The target is an ABM domain-containing protein from the Parcubacteria group.

Target sequence: MIHKLAQFTVREGKLDSAESAIRAFVSAVKASEPDTVIYAAFKKPDGYSFVHIMSFRDEEAERRHRLSEHAKLFTSALYPLCVEPPSFVDLALIGSNTDSIV

Starting nanobody, numbered sequentially along the chain: QVQLQESGGGLVQAGGSLRLSCAASGSIDDSFVWTWYRQAPGKQREWVATMSPFGKPNYASSVEGRFTLSRDNAKNTVYLQMNSLKPEDTAVYYCNLADYGRNYWGQGTQVTVSS

All structures and binding effects described here are computed predictions, and none is an experimental measurement.

## Positions 52 and 53

The binder's Ser52 rests against the target's Ser76, and Pro53 against Lys72 and Ser76. What do S52D and P53A do to this part of CDR2?

Predicted affinity is essentially unchanged, so the starting design remains the incumbent. Asp52 hydrogen-bonds to Ser76 while Ala53 touches only Lys72, a gain and a loss that may cancel.

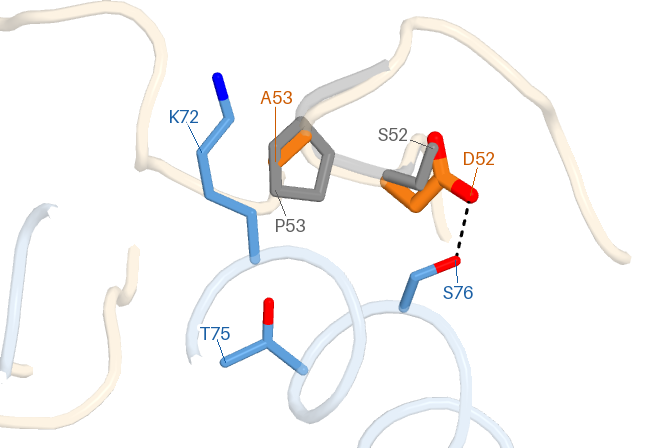
P53A and S52D beside the target's Lys72, Thr75 and Ser76, with old side chains gray, new ones orange and target residues blue. These views use one predicted model apiece and draw its polar contacts as dashes; the text follows the consensus of the predictions, so the two can differ.

## Positions 53 and 54

What if P53A comes with F54Y, replacing a ring that lies on the target's Lys72, Leu73 and Ser76?

This candidate comes out ahead in the prediction and becomes the incumbent. Tyr54 keeps the packing and adds hydrogen bonds to the target's Glu69 and Leu73 backbone, while Ala53's backbone bonds to Ser76. The hydroxyl plausibly anchors the ring, though the edits share the credit.

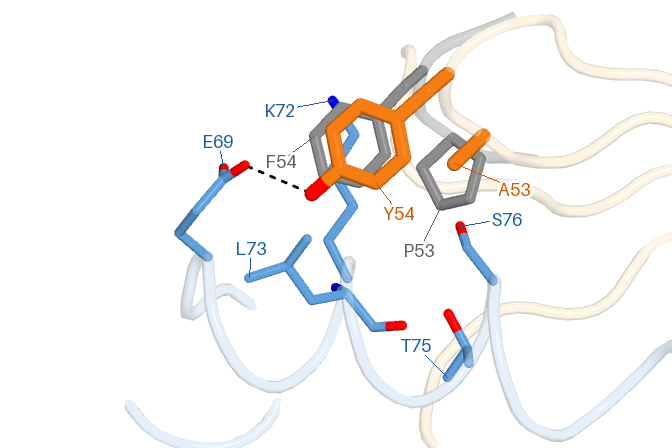
F54Y and P53A with target residues Glu69, Lys72, Leu73 and Ser76.

## Positions 96 and 102

In CDR3, Asn96 touches the target's Pro85, and Arg102 sits near the like charge of its Arg66. How do N96S and R102Y fare?

The calculation strongly disfavors them. Tyr102 packs on Arg66 without the repulsion, but Ser96 hardly reaches Pro85. These contacts do not explain so large a drop.

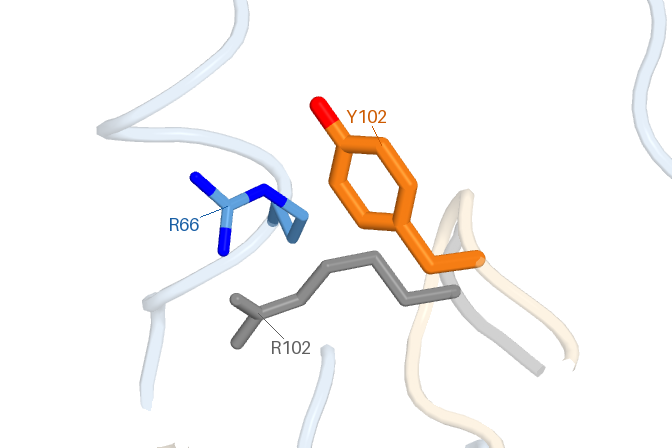
R102Y beside the target's Arg66.

## Positions 52 and 54

Ser52 touches the target's Ser76, and Tyr54 spans the helix from Glu69 to Ser76. What follows from shrinking both with S52G and Y54T?

Predicted affinity is lower. Gly52 only grazes Ser76 and Thr54 finds no lasting contact, so both are probably too short for this surface.

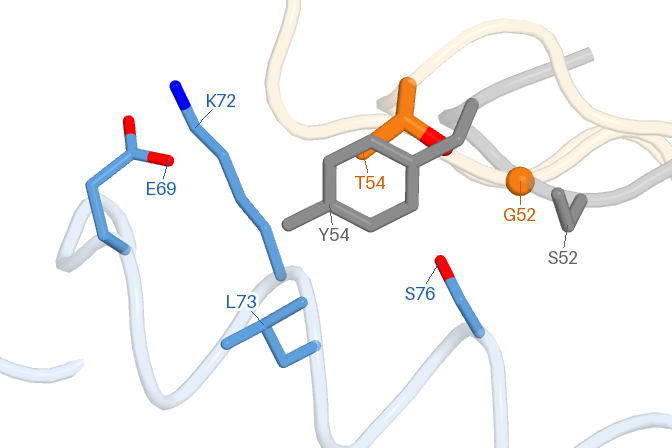
Y54T and S52G with target residues Glu69, Lys72, Leu73 and Ser76.

## Positions 52 and 103

Suppose we lengthen two polar side chains with S52N and N103Q, where Ser52 meets the target's Ser76 and Asn103 its Pro85. Which way does it go?

The pair is computed to be favorable and is carried forward. Asn52 stays on Ser76, and Gln103 adds a hydrogen bond to the target's Pro86 backbone, perhaps through its longer reach. The framework's Arg45 also gains a salt bridge to the target's Glu84.

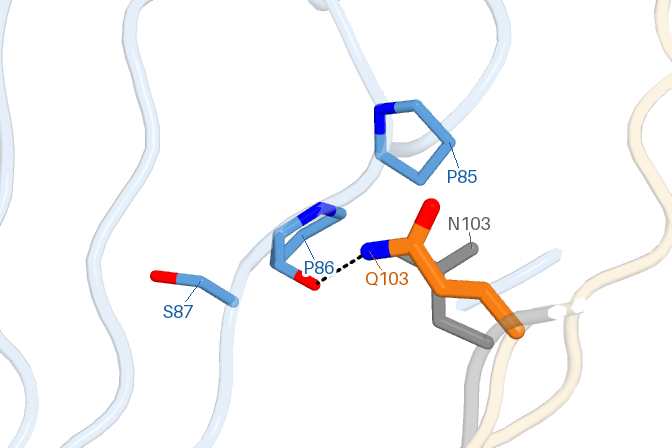
N103Q with the target's Pro85, Pro86 and Ser87.

## Positions 54 and 99

Tyr54 bonds to the target's Glu69, and Asp99's backbone to its Tyr79. What happens with two nonpolar replacements, Y54M and D99F?

The candidate falls far behind in the prediction. The new methionine touches only Leu73, and although Phe99 packs on the target's Arg66 and Thr75, neighboring Tyr100 loses the target's Phe25 and Phe74. Either disturbance could be costly.

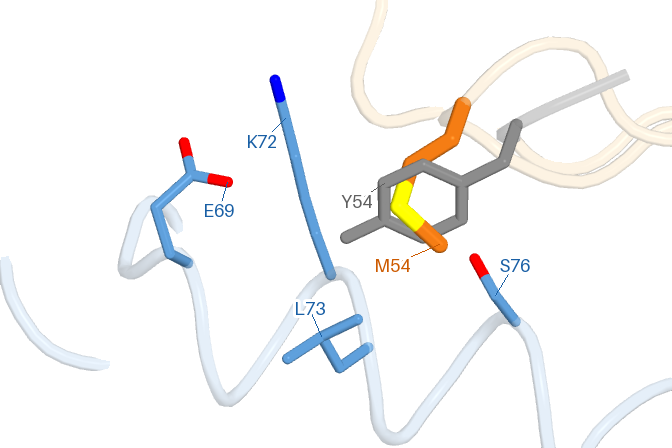
Y54M with target residues Glu69, Lys72, Leu73 and Ser76.

## Positions 54 and 100

Tyr100 nestles among the target's Phe25, Phe74 and Phe88 and hydrogen-bonds to His65, while Tyr54 lies along the helix. What do Y54L and Y100F, which remove both hydroxyls, bring?

Predicted affinity is much lower. Phe100 still fills the pocket, without the His65 bond, but Leu54 only brushes Leu73 and Ser76. The lost ring at 54 is the likelier cause.

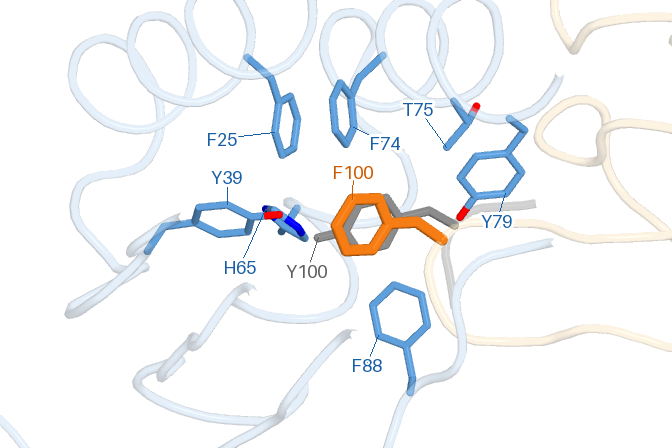
Y100F among target residues Phe25, Tyr39, His65, Phe74 and Phe88.

## Positions 54 and 58

Consider Y54N with N58L. Tyr54 bonds to the target's Glu69 and Asn58 rests on its Pro80, so what does the exchange yield?

It is computed to be highly unfavorable. Asn54 has no stable contact, and Leu58 scarcely meets Pro80. A polar group seems of little use at 54 without a ring's reach.

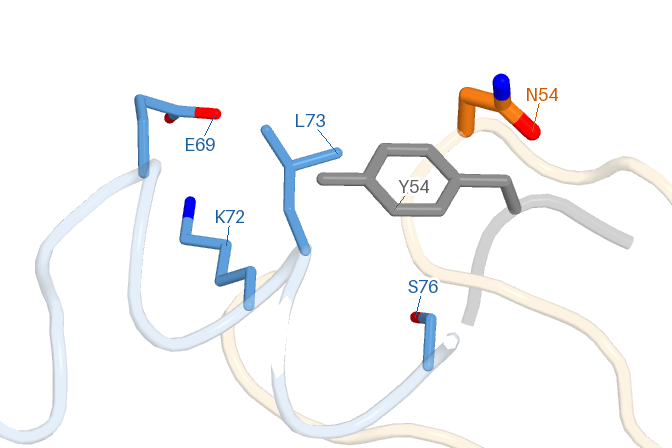
Y54N with target residues Glu69, Lys72, Leu73 and Ser76.

## Positions 33, 58, 98 and 100

Val33 and Ala98 touch the target's Tyr79, Asn58 touches Pro80, and Tyr100 occupies the pocket. What comes of the more polar set V33N, N58D, A98K and Y100H?

The prediction puts it far behind. New hydrogen bonds link Asn33 to the target's Thr75 and Ser76, Lys98 to its Pro86 backbone, and His100 to its Tyr39, while Asp58 nearly leaves Pro80. Burying polar groups may cost more than these bonds repay.

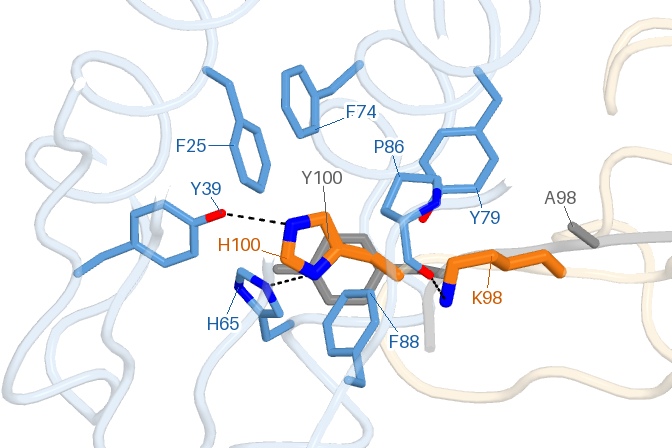
Y100H and A98K with target residues Phe25, Tyr39, Tyr79, Pro86 and Phe88.

## Positions 100 and 101

Beside the pocket-filling Tyr100, Gly101 skims the target's Tyr79 and Phe88. What if Y100S and G101F move the ring along by one residue?

Predicted affinity drops sharply. Phe101 finds another patch, including the target's Lys4, Phe56 and Glu62, but Ser100 leaves the pocket nearly empty. The new patch apparently cannot substitute.

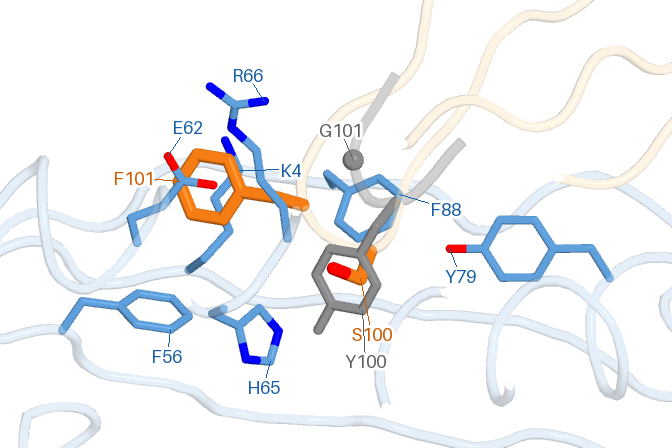
Y100S and G101F with target residues Lys4, Phe56, Glu62, His65 and Phe88.

## Positions 99 and 100

Asp99 bonds through its backbone to the target's Tyr79, and Tyr100 to His65. How do D99E and Y100F compare?

The calculation favors neither design, and the incumbent stays. Glu99 forms a salt bridge with the target's Arg66, and Phe100 keeps most of the pocket packing. The hydroxyl may be dispensable, or the salt bridge may offset its loss.

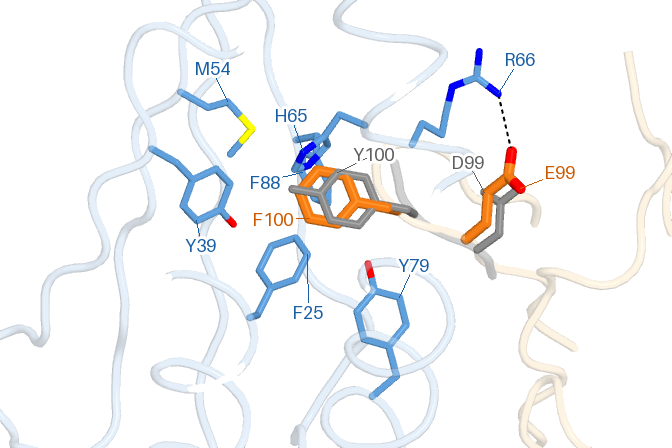
Y100F and D99E with target residues Phe25, Tyr39, His65, Arg66 and Phe88.

## Two rings, 54 and 100

Y54F and Y100W keep both sites aromatic, replacing tyrosines bonded to the target's Glu69 and His65. What is the result?

The candidate comes out behind in the prediction. Phe54 stays on the helix and Trp100 in the pocket, but both of those hydrogen bonds disappear. Their loss, or tryptophan's bulk, may be responsible.

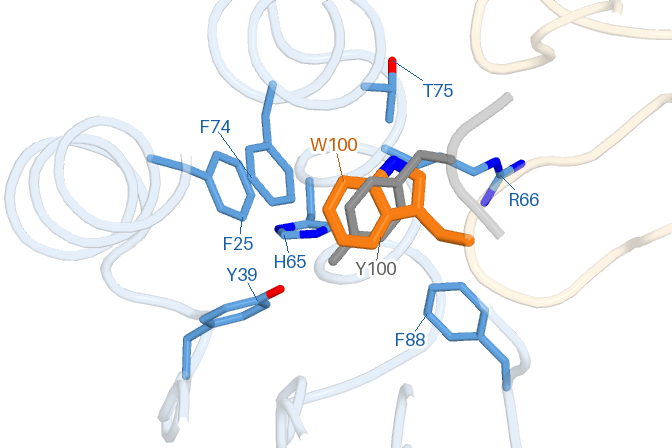
Y100W among target residues Phe25, Tyr39, His65, Phe74 and Phe88.

## Positions 53 and 101

Ala53 contacts the target's Lys72 and Ser76, and Gly101 touches very little. How does the interface respond to A53H and G101Y?

These edits are heavily disfavored by the calculation. His53 bonds to Ser76 and Tyr101 to the target's Glu62, yet the binder's Val33 loses Thr75 and Tyr79, and Tyr54 loses Lys72. The added bulk may displace existing contacts.

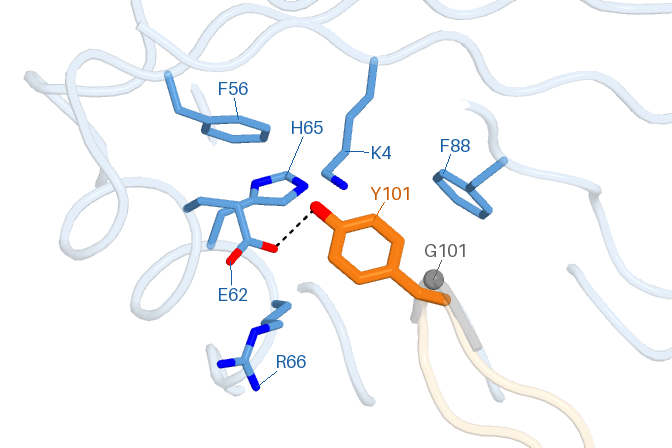
G101Y with target residues Lys4, Glu62, Arg66 and Phe88.

## Positions 31, 50, 98 and 101

Ser31 and Gly101 only skim the target, while Thr50 rests on its Pro80 and Ala98 on its Tyr79. What about S31I, T50I, A98S and G101A together?

Predicted affinity is far lower. Ile50 and Ser98 engage Tyr79 and Ala101 reaches the target's Lys4 and Arg66, but Ile31 holds nothing. The binder loses salt bridges to Lys72 and Glu84 while gaining one to Arg66, and no single cause stands out.

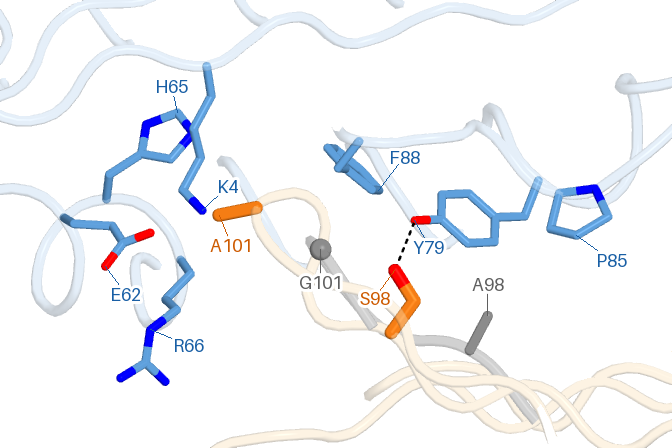
G101A and A98S with target residues Lys4, Arg66, Tyr79 and Phe88.

## Positions 29, 31, 99 and 101

Asp29 has no steady partner, Ser31 and Gly101 make glancing contacts, and Asp99's backbone bonds to the target's Tyr79. Where do D29S, S31P, D99T and G101S lead?

The calculation favors this candidate, making it the incumbent. Pro31 packs on the target's Lys72 and Ser101 on its Phe88, while Ser29 and Thr99 touch little or nothing. The binder's Asp30 switches its salt bridge from Lys72 to Arg66. Proline may also steady CDR1, but no edit can be credited alone.

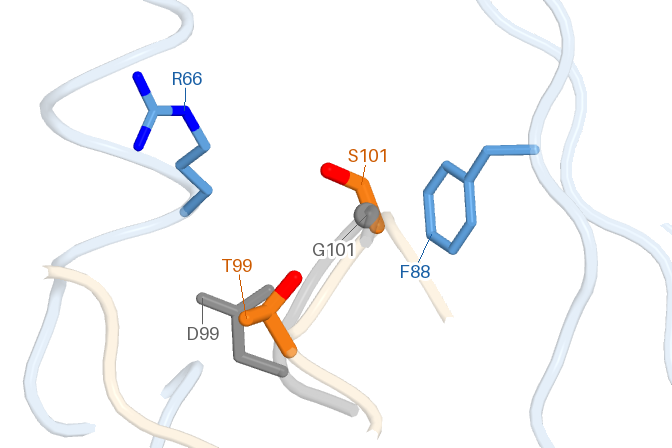
G101S and D99T with the target's Arg66 and Phe88.

## Positions 31, 52, 54 and 101

Now Pro31 touches the target's Lys72, Asn52 its Ser76, Tyr54 its Glu69 and Ser101 its Phe88. What do P31G, N52D, Y54R and S101G change?

They are computed to be very unfavorable. Packing fades at all four positions, and Arg54 makes no salt bridge with Glu69. The glycines may loosen their loops as well.

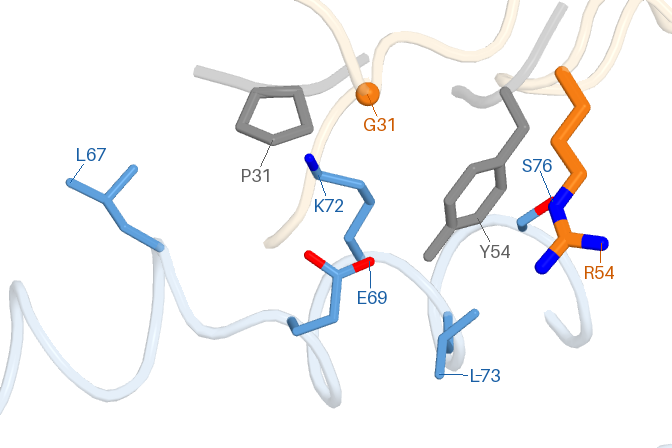
Y54R and P31G with target residues Leu67, Glu69, Lys72 and Leu73.

## Positions 50 and 100

Thr50 lies on the target's Pro80, and Tyr100 fills the pocket while bonding to His65 and Tyr79. How do T50N and Y100P perform?

The candidate trails by a wide margin in the prediction. Asn50 retains Pro80, but Pro100 reaches only the target's Arg66, Ala71 and Thr75. Abandoning the pocket's three phenylalanines is the probable cost.

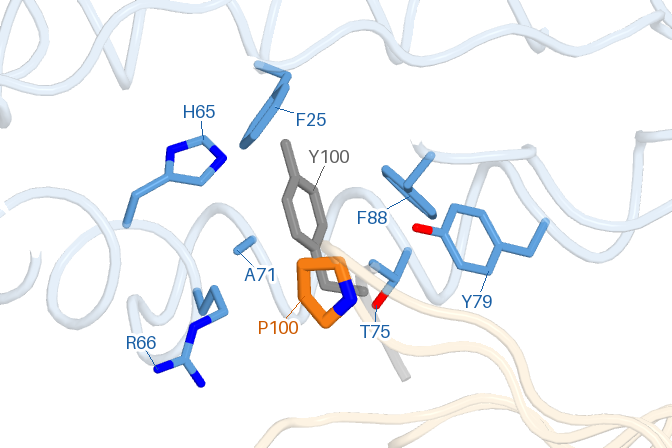
Y100P with target residues Phe25, Arg66, Ala71, Thr75 and Phe88.

## Positions 54 and 101

With Tyr54 on the target's helix and Ser101 on its Phe88, what is the effect of Y54L and S101G?

Predicted affinity falls steeply. Both new residues make only faint contact. Since earlier incumbents had Gly101, suspicion rests mainly on leucine, which seems unable to cover the helix as a flat ring does.

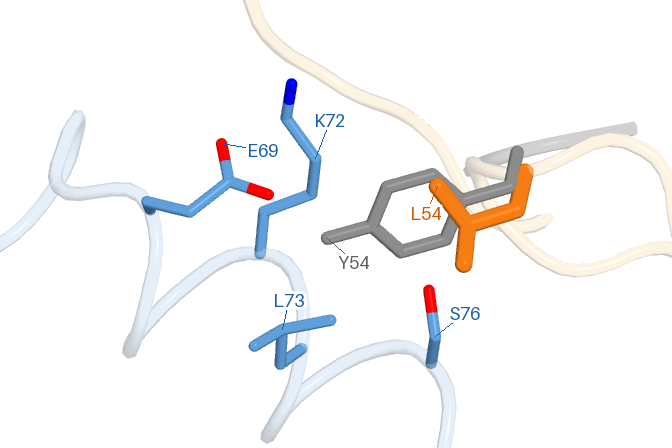
Y54L with target residues Glu69, Lys72, Leu73 and Ser76.

## Helix and pocket, 54 and 100

Y54L shrinks the side chain on the target's Lys72 and Leu73, while Y100W enlarges the one among its phenylalanines. How does that trade work out?

The calculation strongly disfavors it. Trp100 reaches further, to the target's Phe8 and Leu78, but the whole binder shifts. Leu54 loses steady contact, and the framework's Tyr37 and Trp47 leave the target's Glu84 and Arg11. Extra pocket contacts seem not to repay these losses.

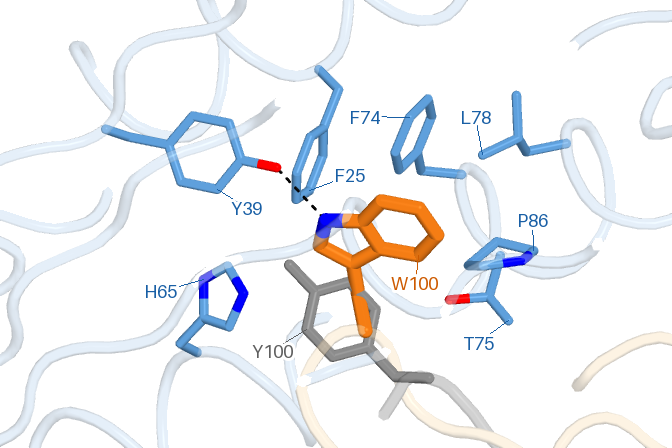
Y100W among target residues Phe25, Tyr39, Phe74, Leu78 and Pro86.

## What the target asks for

The best design carries D29S, S31P, S52N, P53A, F54Y, D99T, G101S and N103Q. It comes out far ahead of the start in the prediction, with a confidently modelled interface.

Final sequence: QVQLQESGGGLVQAGGSLRLSCAASGSISDPFVWTWYRQAPGKQREWVATMNAYGKPNYASSVEGRFTLSRDNAKNTVYLQMNSLKPEDTAVYYCNLATYSRQYWGQGTQVTVSS

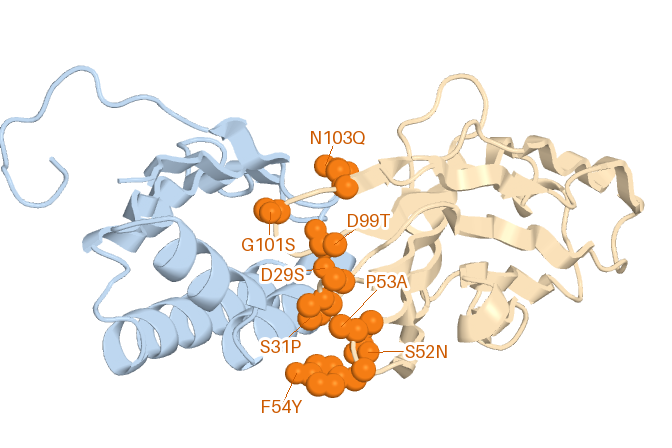
The final complex, with the target pale blue, the binder pale orange and side chains that differ from the start as orange spheres.

Above all, the predictions favor two aromatic anchors. The binder's Tyr100 fills the pocket of the target's Phe25, Phe74 and Phe88, and phenylalanine there can hold level when paired with Glu99. The binder's Tyr54 lies across the target's Lys72, Leu73 and Ser76 and bonds to Glu69.

Around these, the predictions favor compact side chains: Pro31 and Ala53 on the target's Lys72, Asn52 on Ser76, Val33 and Ala98 on Tyr79, and Ser101 on Phe88. Gln103 and the framework's Tyr37 and Trp47 cover the target's Pro85 and Pro80, while Asp30 and Arg45 pair with its Arg66 and Glu84.

The calculation disfavors every candidate with a nonaromatic residue at 54, with serine, proline, histidine or tryptophan at 100, or with a large ring at 101. Because edits always came in groups, these patterns are inferences, but they suggest avoiding new contacts that come at the expense of either anchor.